# Fitting an antibody to the cysteine-rich loop of ferredoxin

The surface of ferredoxin covered by this antibody Fv consisted mostly of loops: a cysteine-rich stretch near the N-terminus, flanked by a short, partly polar loop and a proline-containing segment near the C-terminus. All structures and binding outcomes here were computer predictions, not measurements.

Ferredoxin sequence: MKVTLIPERCIACGLCQTYSDLFDYHDNGIVKFYQDDQLLAKEVESQPEILEAIKNCPTRALLKD

Starting antibody: VH: EVQLVESGGGLVQPGGSLRLSCAASGYISNLPWAHWVRQAPGKGLEWIGGINTEYGYTIFSPKFKGRFTISADTSKNTAYLQMNSLRAEDTAVYYCARQRLFTNFPYWGQGTLVTVSS VL: DIQMTQSPSSLSASVGDRVTITCRASSSVHSLFFHWYQQKPGKAPKLLIYSASTLQSGVPSRFSGSRSGTDFTLTISSLQPEDFATYYCQQLDTYPPLITFGQGTKVEIK

Predicted starting complex, target first:
């Protein structure tokens, strides 16, 4: 499963990390992947918590293929 | 220190239009989202909408979508609220705010008064 | 839509009193997005507590926040003269994004 971030849509709510440690935040609160400040797309195993984070993102700043 | 200054308030007739400005100064690179919140005399706070000032992406309360628009000019560190078809019930102090992670508002301007009256 | 109901709408208290203000959400709200503000007449709101219980920098320790179910509580342990103000709760509804404030609780001197 490929997860893609759309930082320009992110409202800096902090919700996605409550579901999965795949997600982290820059100092400005905008979403990034854990331990990677520049990557915008990542192949990961499909997991329920990642799917919930994507589903519940208020501005749909997280996508899956 | 982050400072926000609203301007453009005043007296306007019903049906009129007005553009408010929120000029930001200080270190704002960690605060990309700007918001507009209003307060009618003697009433509570009402969120209007917000904008990512770097990319122009907006969110709105359904109540104001269509009559009000939000824009930003990053070269001037300024966000704008365009208000159209104004009514008496739009009379309020209009605040701008900058948000931090968890969508809380640690920085507010002083507010600008808009009075809609014949 | 999540509606926030503050209680009481107003209260009168003396310096030194313990004051409790409640904000009830109409449905479940994530504590992360729940915040308290103080507003004095003629001034902008001031962030007091964020994420239900975390004290904003520079806010006196007599302020605290807590949650029980859909009830969020702001407590002032010993009211001071500068605490006479109106207090607002705030939350984020997550889809579509909608920021809402409670209607306010006015704290007046007795």
């Amino acid at each position: 499963m490929k997860v893609t971030l759309i930082p320009e849509r992110c409202i800096a709510c902090g919700l996605c990390q409550t579901y999965s440690d795949l997600f982290d935040y820059h100092d400005n609160g905008i979403v990034k992947f854990y331990q990677d400040d520049q990557l915008l797309a990542k192949e990961v195993e499909s997991q329920p918590e990642i799917l919930e984070a994507i589903k519940n993102c208020p501005t749909r700043a997280l996508l899956k293929d | 220190e982050v400072q926000l200054v609203e301007s453009g308030g005043g007296l306007v007739q019903p049906g009129g239009s007005l553009r408010l400005s929120c000029a930001a100064s200080g270190y704002i690179s960690n605060l990309p989202w700007a918001h507009w919140v209003r307060q009618a005399p003697g009433k509570g706070l009402e969120w209007i909408g917000g904008i990512n000032t770097e990319y122009g992406y907006t969110i709105f309360s359904p109540k104001f979508k269509g009559r009000f628009t939000i824009s930003a000019d990053t070269s001037k560190n300024t966000a704008y609220l365009q208000m159209n078809s104004l009514r008496a019930e739009d009379t309020a102090v209009y605040y701008c705010a900058r948000q931090r992670l968890f969508t809380n508002f640690p920085y507010w301007g002083q507010g600008t008064l808009v009075t809609v009256s014949s | 839509d999540i509606q926030m109901t503050q209680s009481p709408s107003s209260l009168s208290a003396s310096v030194g009193d313990r004051v409790t203000i409640t904000c009830r959400a109409s449905s479940s709200v994530h504590s992360l997005f729940f915040h308290w503000y103080q507003q004095k007449p003629g001034k902008a709101p001031k962030l007091l507590i964020y994420s239900a219980s975390t004290l904003q920098s520079g806010v006196p320790s007599r302020f605290s926040g807590s949650r029980s179910g859909t009830d969020f509580t702001l407590t002032i342990s010993s009211l001071q003269p500068e605490d006479f103000a109106t207090y607002y709760c705030q939350q984020l509804d997550t889809y579509p994004p909608l920021i809402t404030f409670g209607q306010g609780t006015k704290v007046e001197i007795k």

The prefixes H: and L: mark the antibody's heavy and light chains, each numbered sequentially, and unprefixed residues belong to ferredoxin. At the start, CDR-H3 lay along Ile11 to Gly14, CDR-H1 reached Cys10, Ile11 and the loop around Asn28, and CDR-H2 met Glu8 and Arg9. CDR-L1 covered Cys13 to Leu15, while CDR-L3 faced Pro58 to Arg60. This design was the first running best.

## 1. H:Tyr57 and H:Leu101

In simulations of the complex, the mutant changing H:tyrosine 57 to histidine and H:leucine 101 to phenylalanine was predicted to bind less favorably than the running best. In CDR-H2, H:His57 kept Arg9 but exchanged Thr59 for Glu8. In CDR-H3, H:Phe101 retained the leucine's contacts with Ala12, Tyr25 and Gly29 and added Cys13 and Gly14. The pair was discarded despite that wider reach, and neither substitution could be blamed individually.

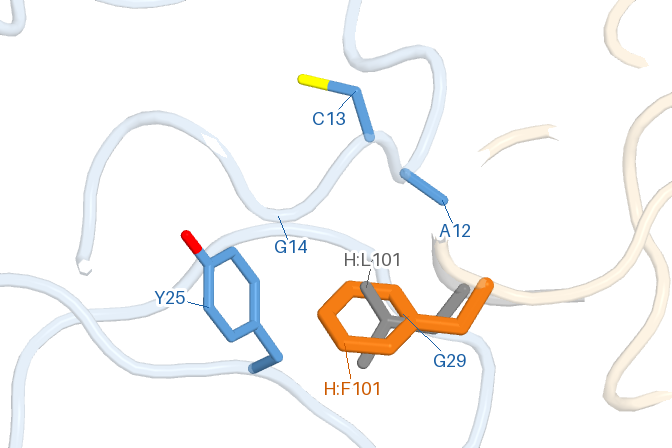
H:leucine 101 to phenylalanine near Ala12, Tyr25 and Gly29, with the old side chain gray, the new one orange and target residues blue. Here and below, any dashes link polar atoms that lie close in one sampled model; the discussion ignores those that don't recur across predictions.

## 2. H:Tyr57

When it came to changing H:tyrosine 57 to leucine, predicted binding got worse. The leucine still rested against Arg9 but no longer reached Thr59. Because this substitution came alone, it suggested that hydrophobic character was not enough here, and that tyrosine's length, ring or hydroxyl suited these polar neighbors. The tyrosine stayed.

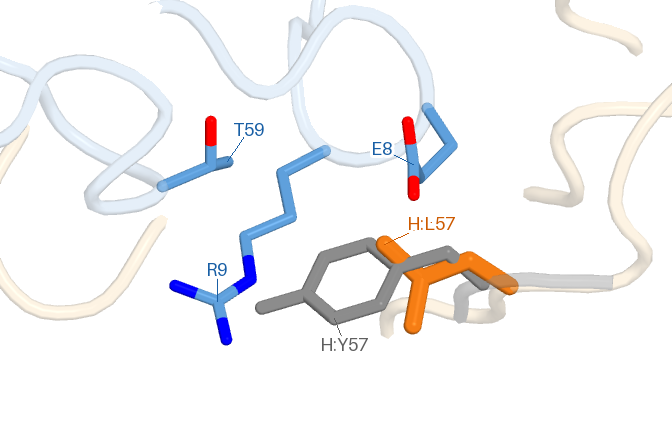
H:tyrosine 57 to leucine beside Glu8, Arg9 and Thr59.

## 3. H:Leu101 and L:Tyr95

Changing H:leucine 101 to glycine and L:tyrosine 95 to arginine seemed to diminish predicted affinity. Without a side chain, H:Gly101 lost Tyr25 and Gly29 and only grazed Ala12 and Cys13. In CDR-L3, L:Arg95 gave up the tyrosine's hydrogen bond and packing with Arg60, perhaps through charge repulsion, and lay loosely by Lys55 and Asn56. Elsewhere, H:Phe102 gained a backbone hydrogen bond with Cys13, while H:Tyr57 lost Thr59. Neither substitution was kept.

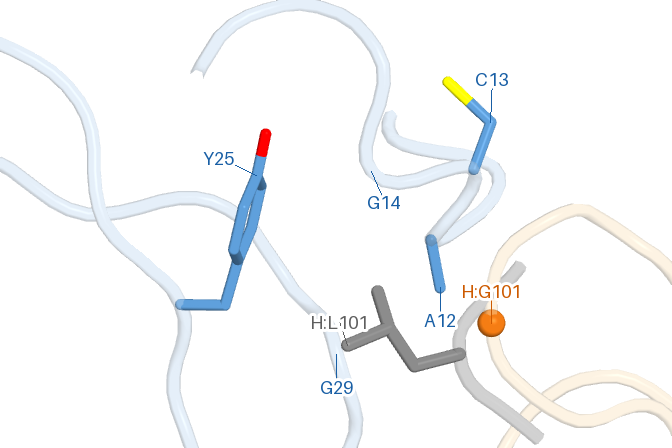
H:leucine 101 to glycine among Ala12, Cys13, Tyr25 and Gly29.

## 4. H:Tyr55 and L:Leu32

What happened to predicted binding on changing H:tyrosine 55 to asparagine and L:leucine 32 to phenylalanine was that it fell sharply. The original residues had lain against Glu8 and Gly14, respectively. The mutant could not be placed reliably on ferredoxin, so no new contacts explained the drop. Lost aromatic packing and crowding near Gly14 were both possibilities, and the starting design remained the running best.

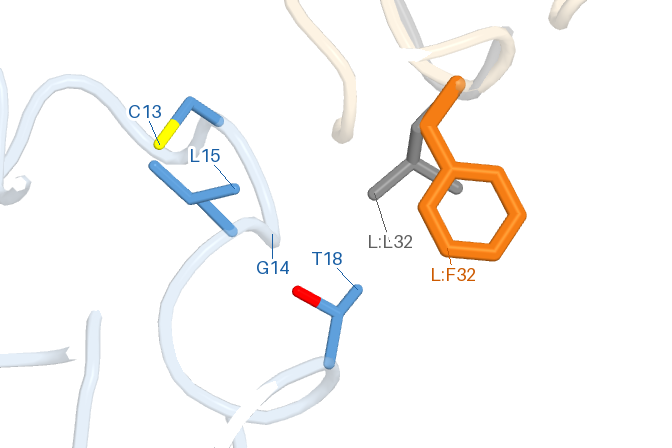
L:leucine 32 to phenylalanine near Gly14, Leu15 and Thr18.

## 5. L:Leu32 and L:Leu92

In the modelled complex, the mutant changing L:leucine 32 to threonine and L:leucine 92 to isoleucine was expected to bind less favorably than the running best. The shorter L:Thr32 left Gly14 and only brushed Cys13 and Thr18. L:Ile92 settled against Ile11, whereas the leucine had skimmed Cys13. H:Gln99 and H:Thr103 also gained interactions with Ile11, but H:Tyr57 lost Thr59. The gains apparently did not offset the losses, and the pair was dropped.

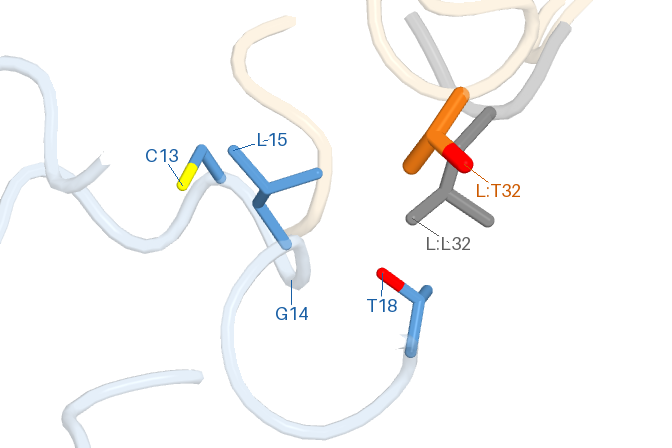
L:leucine 32 to threonine alongside Cys13, Gly14 and Thr18.

## 6. L:Ile99

When it came to changing L:isoleucine 99 to phenylalanine, predicted binding got better. The isoleucine in CDR-L3 had made no lasting contact with ferredoxin, but the longer aromatic side chain reached Ile11. That hydrophobic residue already touched H:Trp33 and H:Thr103, so the ring probably helped bury it more completely. This mutant became the running best, and L:Phe99 was carried forward.

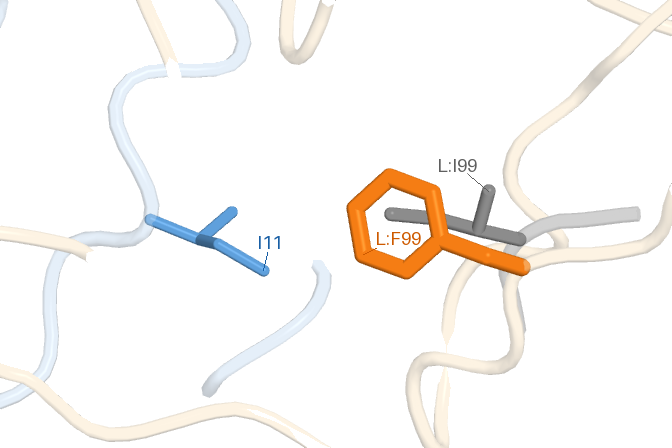
L:isoleucine 99 to phenylalanine next to Ile11.

## 7. H:Phe102 and H:Thr103

Changing H:phenylalanine 102 to isoleucine and H:threonine 103 to asparagine seemed to diminish computed affinity greatly. H:Ile102 kept the backbone hydrogen bond with Ala12 and added one with Cys13, but lost the ring's packing against Gly14. H:Asn103 stayed on Cys13 and traded packing against Ile11 for a hydrogen bond to its backbone. The extra hydrogen bonds probably could not replace the nonpolar fit, since polar groups must shed water to form them. The pair was rejected.

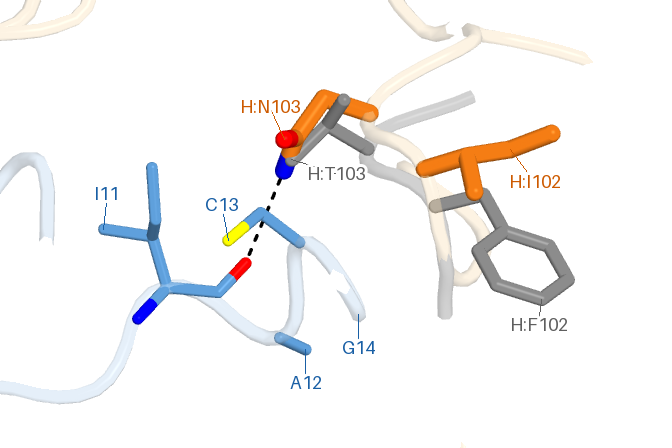
H:phenylalanine 102 to isoleucine and H:threonine 103 to asparagine along Ile11 to Gly14.

## 8. L:Phe33 and L:Tyr95

On changing L:phenylalanine 33 to tyrosine and L:tyrosine 95 to methionine, expected binding went down. L:Tyr33 covered Cys13 and Leu15 as the phenylalanine had, while L:Met95 touched Pro58 instead of Arg60. Leaving Arg60 was the visible change, although a cost from the added hydroxyl on L:Tyr33 could not be excluded. The running best was unchanged.

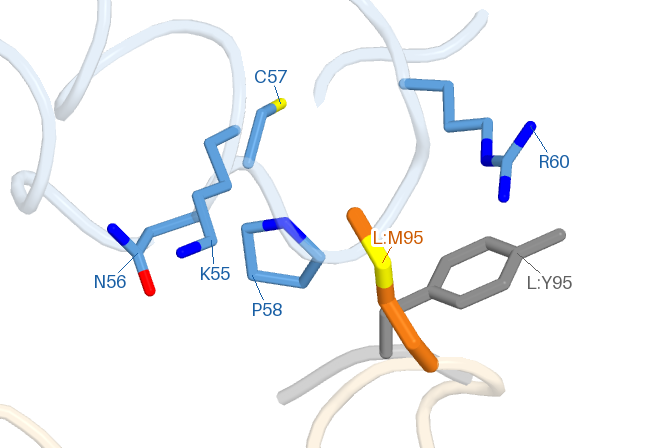
L:tyrosine 95 to methionine near Pro58 and Arg60.

## 9. H:Tyr57 and L:Leu92

In simulations, the mutant changing H:tyrosine 57 to threonine and L:leucine 92 to alanine was predicted to bind far less favorably than the running best. The tyrosine had spanned Arg9 and Thr59, and the leucine had lightly touched Cys13 and Pro58. Shrinking both may have removed support at two sites, but the mutant gave no trustworthy binding geometry with which to check this. It was set aside.

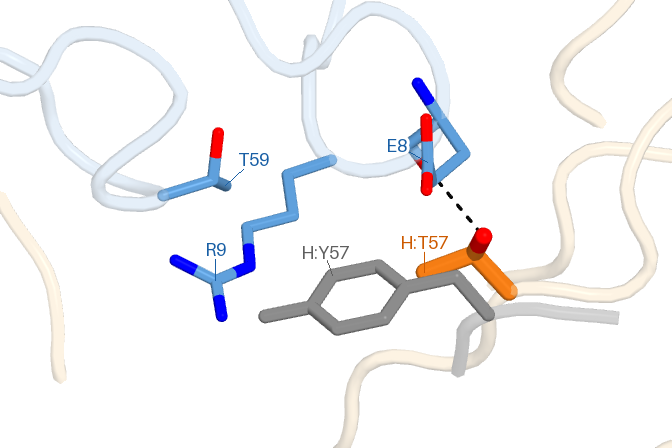
H:tyrosine 57 to threonine with Glu8, Arg9 and Thr59.

## 10. H:Thr103 and L:Tyr95

As for changing H:threonine 103 to proline and L:tyrosine 95 to glycine, modelled binding got worse. H:Pro103 kept Cys13 but met Ala12 in place of Ile11, and L:Gly95 lost hold of Arg60. The losses spread: H:Leu101 left Gly29, H:Phe102 left Gly14 and L:Thr94 left Pro58. Proline restricts a backbone and glycine loosens it, so both CDR3 loops may have shifted. Neither substitution was retained.

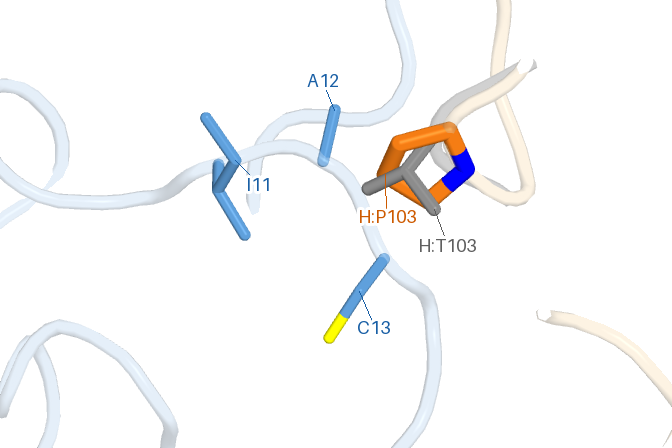
H:threonine 103 to proline beside Ile11, Ala12 and Cys13.

## 11. H:Tyr57 and L:Pro97

Changing H:tyrosine 57 to phenylalanine and L:proline 97 to glutamine appeared to weaken predicted affinity. Lacking the hydroxyl, H:Phe57 contacted Glu8 and Arg9 rather than Arg9 and Thr59. L:Gln97 lost the proline's contacts with Pro58 and Thr59, while L:Thr94 left Pro58 and H:Leu101 left Ala12. The proline may have held CDR-L3 in shape, though its contribution was not isolated. Both original residues stayed.

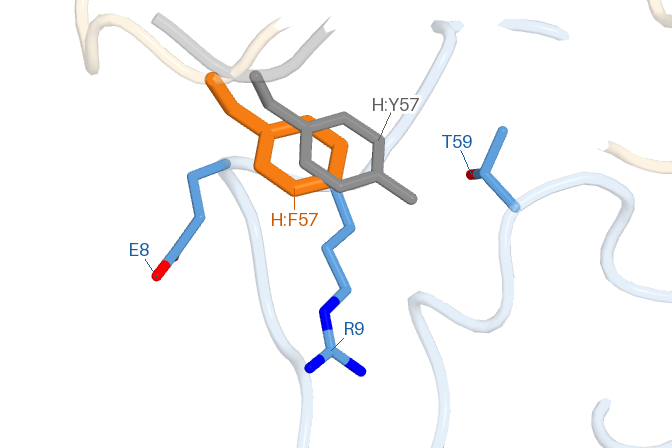
H:tyrosine 57 to phenylalanine facing Glu8, Arg9 and Thr59.

## 12. L:His30

What happened to computed binding on changing L:histidine 30 to asparagine was that it stayed about the same. The histidine in CDR-L1 had leaned on Leu15, which the smaller asparagine scarcely reached. That contact therefore seemed to contribute little, and the running best was left as it was.

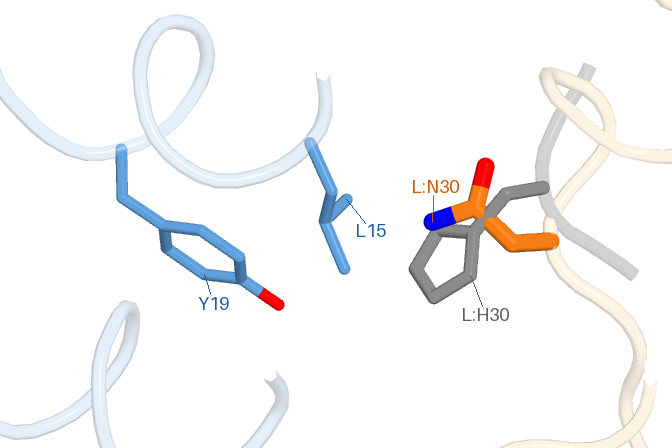
L:histidine 30 to asparagine near Leu15 and Tyr19.

## 13. L:His30 and L:Phe33

In the simulated complex, the mutant changing L:histidine 30 to asparagine and L:phenylalanine 33 to asparagine was predicted to bind more favorably than the running best. L:Asn33 gave up Leu15 but stayed against Cys13 and formed a hydrogen bond to its backbone. L:Asn30 maintained contact with Leu15, while L:Thr94 slipped from Pro58.

Since L:Asn30 alone had been neutral, the gain probably came from L:Asn33, possibly with its neighbor's help. A short amide could pair with the target's backbone in a way that neither phenylalanine nor tyrosine had. Both substitutions joined L:Phe99 in the new running best.

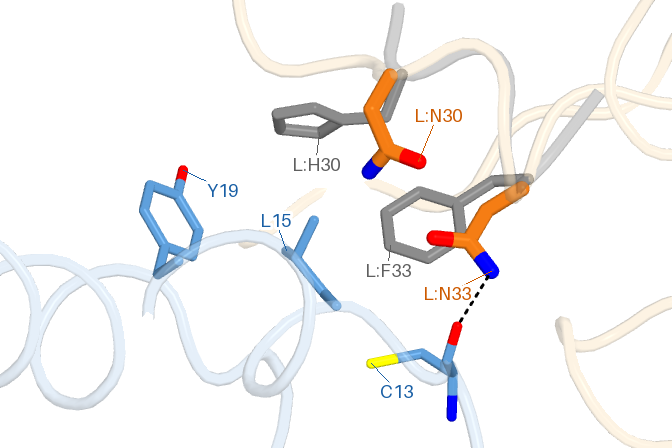
L:histidine 30 to asparagine and L:phenylalanine 33 to asparagine around Cys13, Leu15 and Tyr19.

## 14. H:Glu54 and H:Leu101

When it came to changing H:glutamate 54 to aspartate and H:leucine 101 to phenylalanine, predicted binding got better. The glutamate had only grazed Asn28, and the shorter H:Asp54 made no persistent contact. H:Phe101 added Gly14 and Tyr25 to the leucine's contacts with Ala12 and Gly29.

A flat ring plausibly suited this patch, where small residues allow a close approach. However, it was never tested alone, and the same ring had accompanied a predicted loss in mutant 1, perhaps because H:Tyr57 was replaced there. Both substitutions entered the running best.

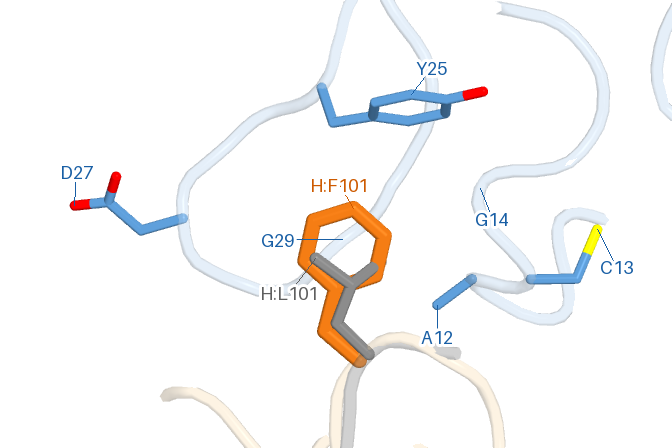
H:leucine 101 to phenylalanine among Ala12, Gly14, Tyr25 and Gly29.

## 15. H:Asn30 and L:Thr94

Changing H:asparagine 30 to lysine and L:threonine 94 to asparagine seemed to leave predicted affinity about the same. In CDR-H1, H:Lys30 kept Asn28 and reached the oppositely charged Asp27. L:Asn94 replaced faint contacts along Asn56 to Pro58 with a hydrogen bond to Asn56, and other light-chain residues gained packing against Ile11, Gly14 and Pro58. The richer contacts did not explain the flat outcome, and the pair was not adopted.

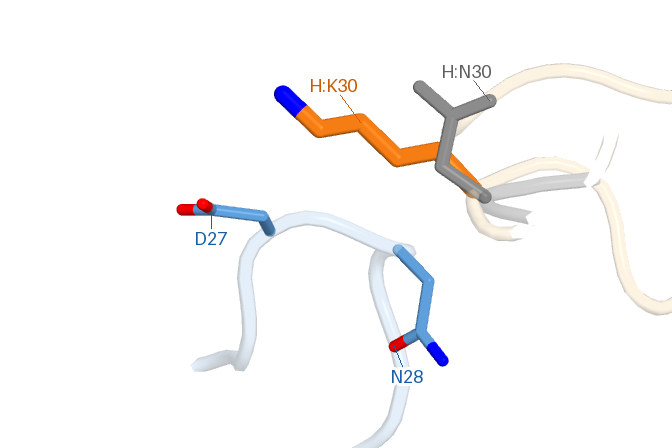
H:asparagine 30 to lysine beside Asp27 and Asn28.

## 16. L:Thr94

On changing L:threonine 94 to histidine, expected binding essentially stayed put. Where the threonine had hardly met the target, L:His94 hydrogen-bonded to the backbone of Lys55 and rested against Asn56 and Pro58. As with asparagine, the new interactions may merely have replaced comparable ones with water. The threonine was retained.

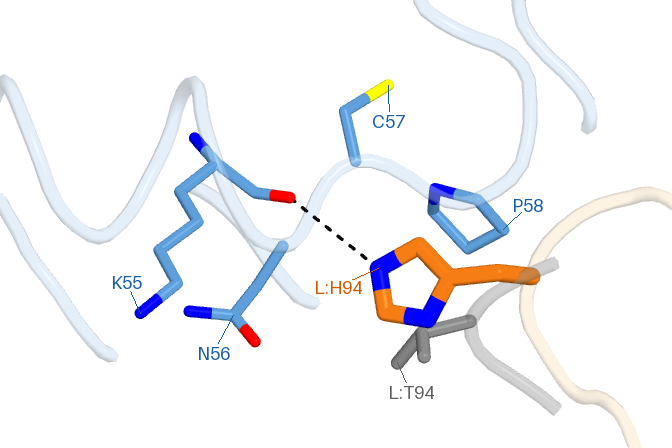
L:threonine 94 to histidine along Lys55 to Pro58.

## What ferredoxin asked of a binder

The overall best was mutant 14, which was predicted to bind far better than the start, with a confidently modelled interface. It carried H:Asp54, H:Phe101, L:Asn30, L:Asn33 and L:Phe99.

Final antibody: VH: EVQLVESGGGLVQPGGSLRLSCAASGYISNLPWAHWVRQAPGKGLEWIGGINTDYGYTIFSPKFKGRFTISADTSKNTAYLQMNSLRAEDTAVYYCARQRFFTNFPYWGQGTLVTVSS VL: DIQMTQSPSSLSASVGDRVTITCRASSSVNSLNFHWYQQKPGKAPKLLIYSASTLQSGVPSRFSGSRSGTDFTLTISSLQPEDFATYYCQQLDTYPPLFTFGQGTKVEIK

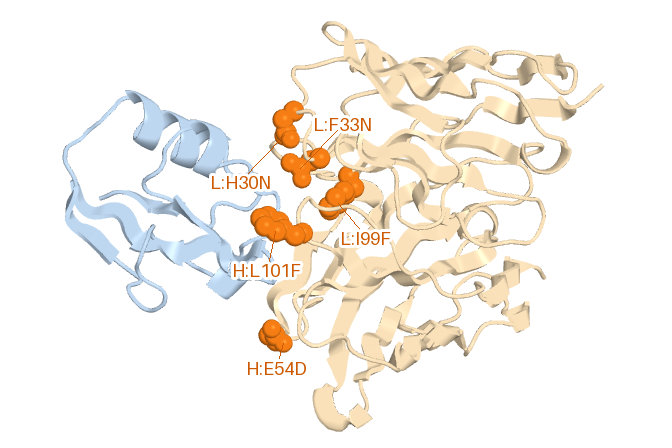
The final complex, with ferredoxin pale blue, the antibody pale orange and the side chains that differ from the start as orange spheres.

The predictions favored a binder that combined hydrogen bonds to the target's backbone with close nonpolar packing. H:Asn52, H:Trp33, H:Gln99, H:Phe102 and L:Asn33 bonded to the backbone of Glu8, Cys10, Ile11, Ala12 and Cys13, respectively. Around them, the clearest preference was for an aromatic ring at L:99, against Ile11. Paired substitutions also supported a short amide at L:33, phenylalanines at H:101 and H:102, and threonine at H:103.

On the flanks, the predictions favored tyrosine at H:57 beside Arg9, and every mutant replacing H:Tyr55, L:Leu32, L:Leu92, L:Tyr95 or L:Pro97 fared worse, though always with a second substitution. The reasons remained uncertain, since the final interface lacked even the early contacts with Thr59 and Arg60. Positions H:30, L:30 and L:94 tolerated other polar side chains without clear benefit.

The predictions argued against shrinking the CDR-H2 tyrosines, introducing glycine or proline at the tested CDR3 contacts, and trading CDR-H3 packing for extra hydrogen bonds.